# Fitting a helical minibinder to a MarR family regulator

How can two helices cover a protein surface that mixes nonpolar side chains, charged groups and exposed backbone? Burying the nonpolar parts is generally favorable, but polar groups that lose their water need new partners. A site spanning helices, strands and loops poses this problem on our target, a MarR family EPS-associated transcriptional regulator from Pseudomonadota.

Target sequence: MLDDATRYHLLKLLTEHPESTQRELAAAMGVSLGKTNYCLKALVDKGLVKMGNFRSNPNKDVYAYLLTPEGIQEKARVTVRFLHRKMAEYDTLQAEIAALRREVDGLSASGLDAGRGAA

Starting binder, 69 residues: SRREELERELEETIRKYKSLIKAHSEYAMYILSKGEESEEDTRIINSLEKEIKKAIKRIMELFDELDAL

Predicted starting complex, target first:
Amino acid sequence: MLDDATRYHLLKLLTEHPESTQRELAAAMGVSLGKTNYCLKALVDKGLVKMGNFRSNPNKDVYAYLLTPEGIQEKARVTVRFLHRKMAEYDTLQAEIAALRREVDGLSASGLDAGRGAA
Amino acid sequence: SRREELERELEETIRKYKSLIKAHSEYAMYILSKGEESEEDTRIINSLEKEIKKAIKRIMELFDELDAL
Repeated sequence: MLDDATRYHLLKLLTEHPESTQRELAAAMGVSLGKTNYCLKALVDKGLVKMGNFRSNPNKDVYAYLLTPEGIQEKARVTVRFLHRKMAEYDTLQAEIAALRREVDGLSASGLDAGRGAA
Repeated sequence: SRREELERELEETIRKYKSLIKAHSEYAMYILSKGEESEEDTRIINSLEKEIKKAIKRIMELFDELDAL
């Protein structure tokens, strides 16, 4: 299953580097080559990406994964969803940090050096 | 050589494609951020999409020509 983070990173990479190999894409995303292949095939099947290739020499194929207009629109939608999720995670983290600061400040107000043990 | 000529055109067409994709992506994000799409916005997006489809078509033709060499 293709999650929003993987979909976002793949679509972003293809916008910037349509000539990337699947191995390069997998490395950049930190996922397996098999997962990368699966994700790319899903995008091609949905008409979001077109794939082209030619043999440059006996030992080298050249590939391109070209985002279609439909693919660019999907990238925009996924980017907004991913940003929204990250903003929610940030708000949660801020609340956790604020709670910890109040706890540490309470220890400092008591005059104890126990504040280092809260880390 | 013929291969070198085709490879130069491929590089040029990919550069144009990347520029068009960037412009389209930025404009699509702009439309989503403001929550509405005017008639002028639609016209701009359609023009970009037409150019992108033309670039993709040419890139695919160049791949086929290079593969045939």

All structures and binding outcomes here are computed predictions, not laboratory measurements. Each design makes replacements in the incumbent, the best binder so far, and is compared with it.

## L32W+L66M

What do tryptophan in binder helix 1 and methionine in helix 2 offer over leucine?

Prediction: The design comes out behind. Binder Leu32 rests against target Ala76, whereas tryptophan reaches target Val80, Leu83 and His84. Binder Met66 still meets target Phe54, but binder Ser25 loses its hydrogen bond to target Lys75. Reaching more of the surface need not improve a design.

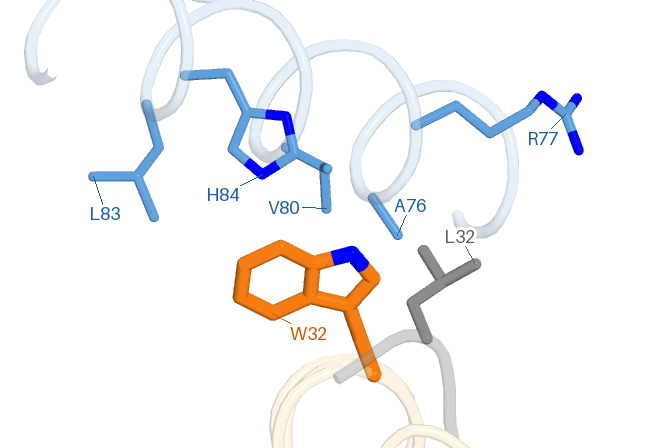
L32W near target Ala76, Val80, Leu83 and His84, with the old side chain gray, the new one orange and target residues blue. Here and below, any dashes link polar atoms that lie close in one sampled model; the text follows the consensus of the predictions, so the two can differ.

## E49A+D67N

What follows from removing two negative charges from helix 2?

Prediction: This pair comes out ahead and is carried forward. Binder Ala49 touches target Pro69, as glutamate did. Binder Asn67 stays against target Phe54 while its hydrogen bond moves from the backbone of target Arg55 to that of Asn53. Unlike aspartate, asparagine can donate hydrogen bonds, which may suit exposed backbone, though either replacement could be responsible.

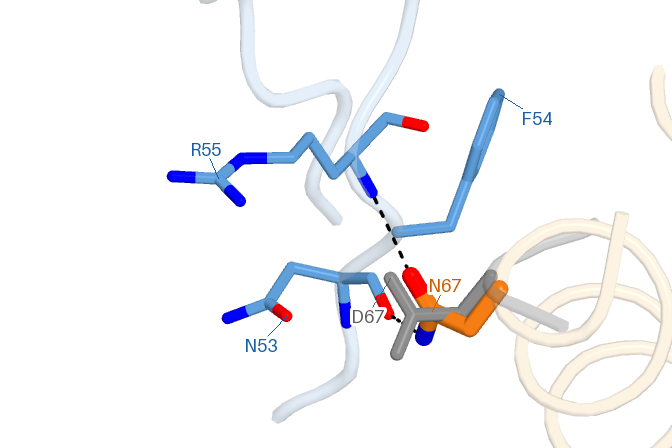
D67N beside target Asn53, Phe54 and Arg55.

## I21L+M29K+S47A+F63H

How does the binder take lysine and histidine at nonpolar positions, alongside two milder replacements?

Prediction: It comes out far behind, with no reliable placement on the target. In the incumbent, Ile21 meets target Thr15 and Ile72, Met29 covers target Ala76, Thr79 and Val80, and Phe63 covers target Gly52 to Phe54 and Ala64. Binder Ser47 has no steady partner. Added polarity plausibly spoils the packing.

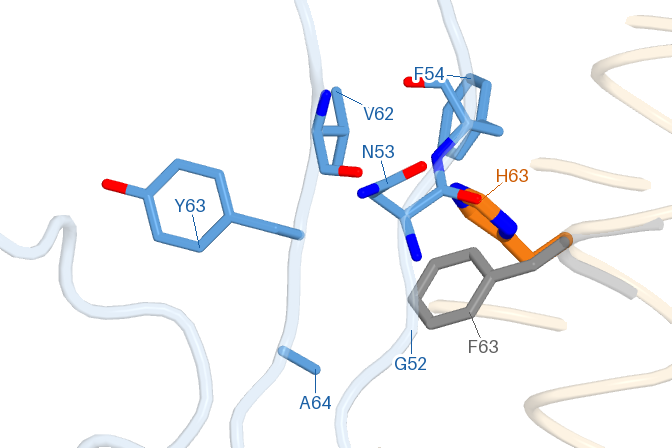
F63H laid onto the earlier pose, near target Gly52, Asn53, Phe54 and Ala64.

## I21Q+H24F+L32Q+M60L

What if helix 1 takes two glutamines and a phenylalanine, and helix 2 a leucine?

Prediction: The combination comes out ahead and becomes the incumbent. Where binder His24 touched only target Ile72, phenylalanine adds Pro69 and Gln73, perhaps burying more nonpolar surface. Binder Gln21 keeps isoleucine's partners, Gln32 shifts from target Ala76 to Val80, and binder Leu60 only grazes the strand that methionine lay against. No replacement can be credited alone.

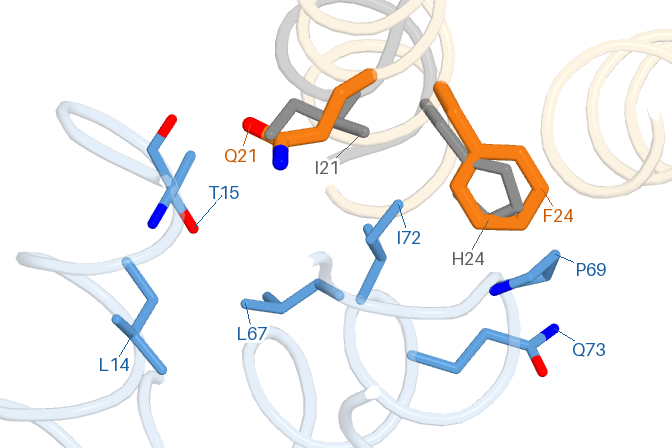
I21Q+H24F with target Thr15, Pro69, Ile72 and Gln73.

## F24H+K53M+F63H+N67E

How do histidines serve in place of two phenylalanines, with methionine and glutamate added to helix 2?

Prediction: This design comes out far behind, its position uncertain. Both nonpolar rings give way to polar ones, and methionine cannot reproduce binder Lys53's salt bridge to target Glu70. Glutamate displaces binder Asn67, which by now bonds to the backbone of both target Asn53 and Arg55. Any of these could matter.

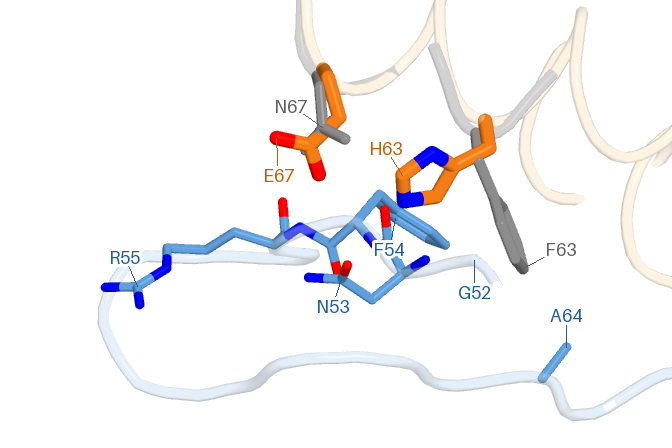
F63H+N67E superimposed on the earlier pose, beside target Asn53, Phe54 and Arg55.

## I45V+I52M+I59M+L66T

What comes of reshaping four aliphatic side chains along helix 2?

Prediction: The result comes out far behind, and no dependable complex emerges. The incumbent's Ile45 skims target Gln73, while its Ile52, Ile59 and Leu66 meet target Pro69, Leu66 and Phe54, respectively. Flexible methionines and a short, polar threonine may support this face less well.

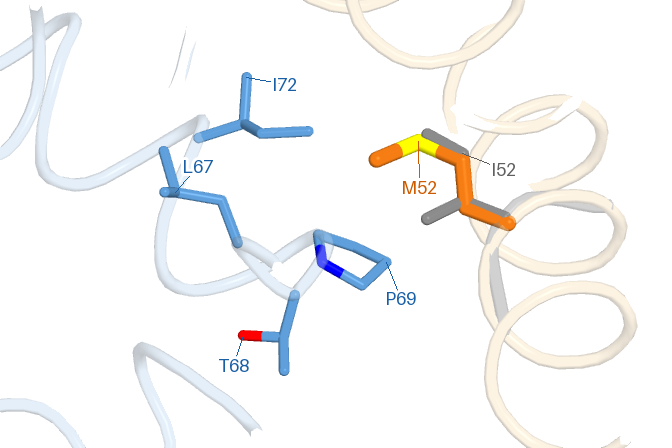
I52M laid onto the earlier pose, near target Pro69 and Ile72.

## I14K+S25F

Where does helix 1 stand with a new positive charge and another ring?

Prediction: The design comes out ahead, and both replacements are kept. Binder Ile14 had no steady contact, but lysine forms a salt bridge to target Glu19, taking over from binder Lys18. Binder Ser25 merely brushed target Ile72, whereas phenylalanine lies across Ile72, Lys75 and Ala76. Filling that space probably helps, though its effect is not isolated.

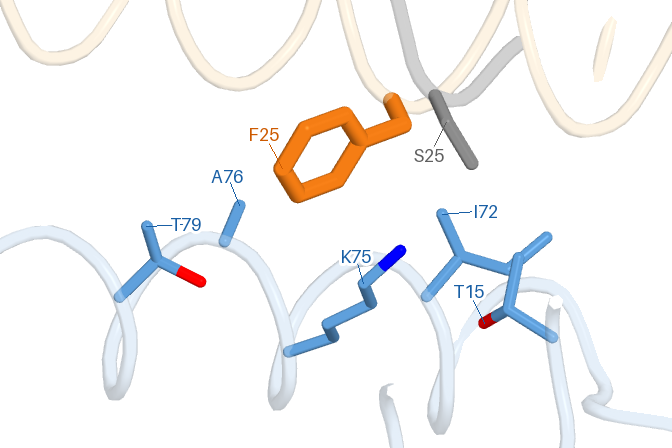
S25F beside target Ile72, Lys75 and Ala76.

## Y17A+F24H+I56F+N67D

What happens with alanine and histidine in helix 1, and phenylalanine and aspartate in helix 2?

Prediction: The binder comes out far behind and cannot be placed with confidence. Alanine removes binder Tyr17's ring from target Leu66 and its hydrogen bond from the target Leu67 backbone. Phenylalanine might crowd target Lys50, Leu66 and Thr68, where binder Ile56 fits. The other replacements undo earlier accepted ones.

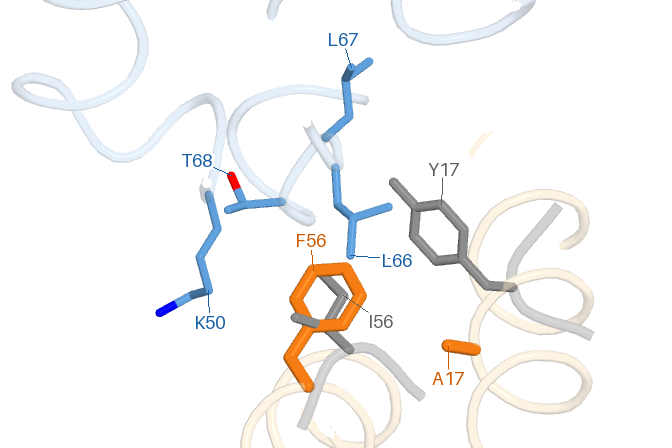
I56F+Y17A with target Lys50, Leu66, Leu67 and Thr68.

## F24L+L60I

How do leucine for phenylalanine and isoleucine for leucine compare?

Prediction: They come out about level, so the incumbent stays. Binder Leu24 retains target Pro69, Ile72 and Gln73, suggesting that this patch accepts nonpolar bulk without a ring. Binder Ile60 settles against target Lys50, replacing leucine's glancing contacts.

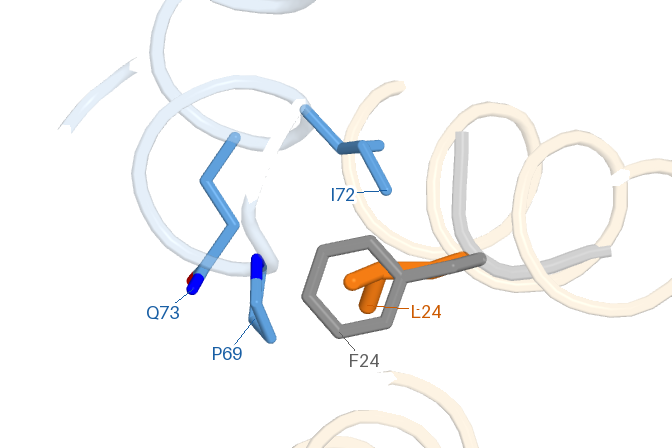
F24L against target Pro69, Ile72 and Gln73.

## Y17L+F25I+I45T+F63S

What if three aromatic residues shrink and an isoleucine becomes threonine?

Prediction: This set comes out behind. Binder Leu17 keeps target Leu66 but lacks tyrosine's hydrogen bond. Binder Ile25 trades target Lys75 and Ala76 for Thr15, and binder Thr45 has no steady partner. Binder Ser63 bonds to the target Asn53 backbone yet loses target Gly52 and Ala64. The new contacts apparently fail to repay the losses.

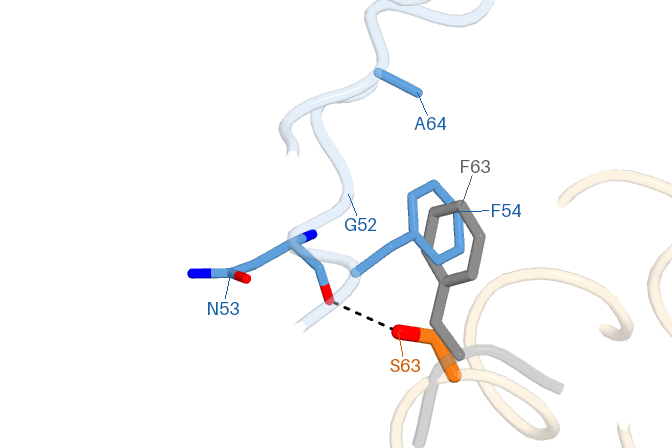
F63S with target Gly52, Asn53, Phe54 and Ala64.

## F25I+I56V

What is the effect of a smaller nonpolar side chain on each helix?

Prediction: The pair comes out behind. Binder Ile25 holds target Ile72 but misses Lys75 and Ala76, while binder Val56 keeps target Lys50 and Leu66 but misses Thr68. Reach seems to matter as well as hydrophobicity.

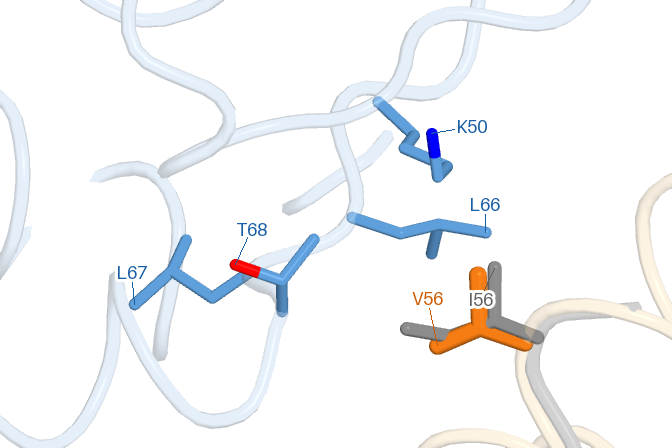
I56V near target Lys50, Leu66 and Thr68.

## Q21L+F25W

How does helix 1 fare with leucine for glutamine and a larger ring?

Prediction: It comes out behind. Binder Leu21 keeps target Thr15 and Ile72. Binder Trp25 adds target Thr79 to phenylalanine's contacts, but binder Met29 loses target Thr79 and Val80. Tryptophan may be competing with its neighbor one turn along.

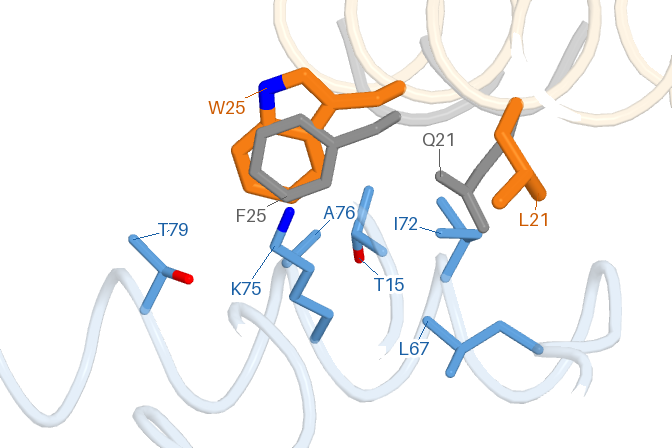
Q21L+F25W beside target Thr15, Ile72, Lys75 and Thr79.

## Y17E+F25I+A28L+F63L

What do a glutamate and three branched aliphatic side chains bring?

Prediction: Together they come out far behind, leaving the binder without a trustworthy pose. Glutamate puts a charge where binder Tyr17 lay against target Leu66. The rings of binder Phe25 and Phe63 also go, and leucine might crowd target Ala76, which binder Ala28 only grazes. These possible causes cannot be separated.

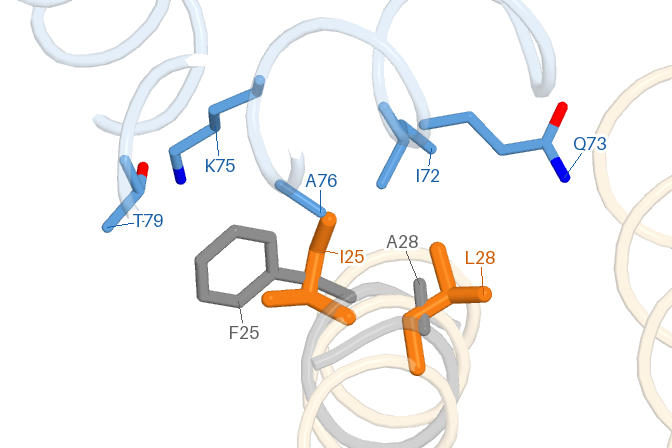
F25I+A28L laid onto the earlier pose, near target Ile72, Lys75 and Ala76.

## Q21L+F24Y+F25W+Q32Y

What if two tyrosines accompany leucine and tryptophan in helix 1?

Prediction: This design comes out behind the incumbent. Binder Leu21 and Tyr24 keep their predecessors' partners, and the tyrosine adds a hydrogen bond to target Gln73. However, binder Trp25 misses target Ala76, and binder Met29 again loses target Thr79. Binder Tyr32 meets target Val80 instead of Ala76 and Arg77, glutamine's current partners. Crowding could outweigh the added bond.

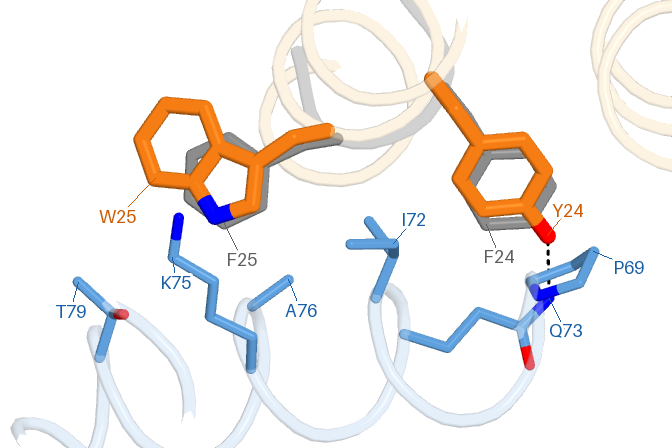
F24Y+F25W with target Pro69, Ile72, Gln73 and Lys75.

## Q21I+F25S

How do the starting residues at these two positions suit the present binder?

Prediction: They come out behind. Binder Ile21 meets target Thr15 and Ile72 just as glutamine does, but binder Ser25 only skims target Ile72 and Lys75 and misses Ala76. Losing the ring's coverage is the likelier cause, although both positions change.

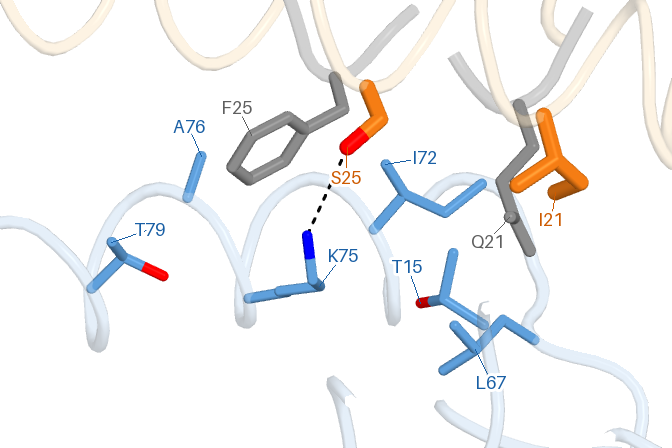
Q21I+F25S beside target Thr15, Ile72, Lys75 and Ala76.

## Y17A+K53M

Where do alanine for tyrosine and methionine for lysine leave the binder?

Prediction: It comes out far behind, and its pose shifts. Binder Tyr17 engaged target Leu66 and the Leu67 backbone, and binder Lys53 rested on target Pro69; neither new residue keeps a steady contact. Binder Phe63 also loses target Asn53. Every design lacking the tyrosine trails the incumbent, suggesting an anchoring role, though it is never replaced alone.

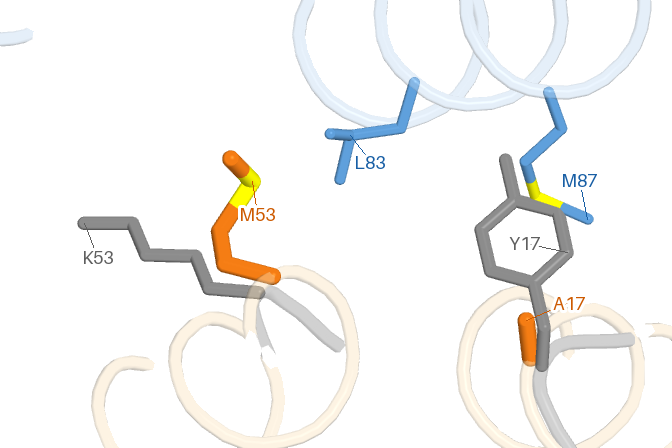
Y17A+K53M, with the old binder laid onto the new pose and target Leu83 and Met87 drawn.

## The resulting binder

The best design carries I14K+I21Q+H24F+S25F+L32Q+E49A+M60L+D67N. It comes out far ahead of the start in the prediction, with a confidently modelled interface.

Final sequence: SRREELERELEETKRKYKSLQKAFFEYAMYIQSKGEESEEDTRIINSLAKEIKKAIKRILELFDELNAL

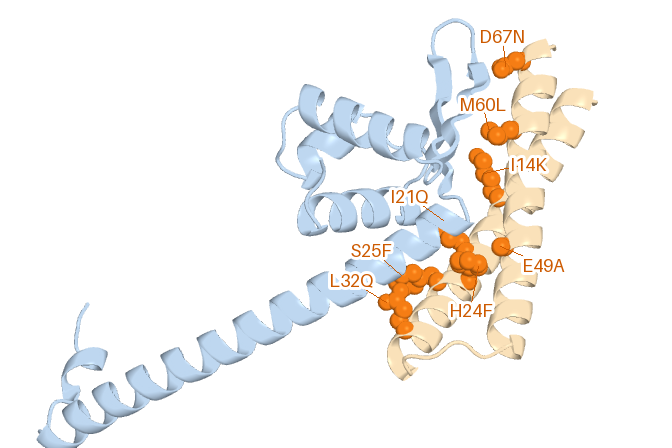
The final complex, with the target pale blue, the binder pale orange and side chains that differ from the start as orange spheres.

## What does this target want?

Because replacements always come in groups, preferences at single positions are inferences. On binder helix 1, the predictions favor Tyr17 against target Leu66 and the Leu67 backbone, phenylalanine or leucine at position 24, and Phe25 across target Ile72, Lys75 and Ala76. Binder Met29 continues that packing, glutamine is accepted at positions 21 and 32, and binder Lys14 pairs with target Glu19.

On helix 2, they favor branched nonpolar residues at binder positions 52, 56, 59 and 66, binder Phe63 over the strand around target Phe54, and neutral binder Asn67 bonding to that strand's backbone. They argue against losing the rings at binder positions 17 and 63, shrinking or enlarging Phe25, and placing histidine at 24 or a negative charge at 67.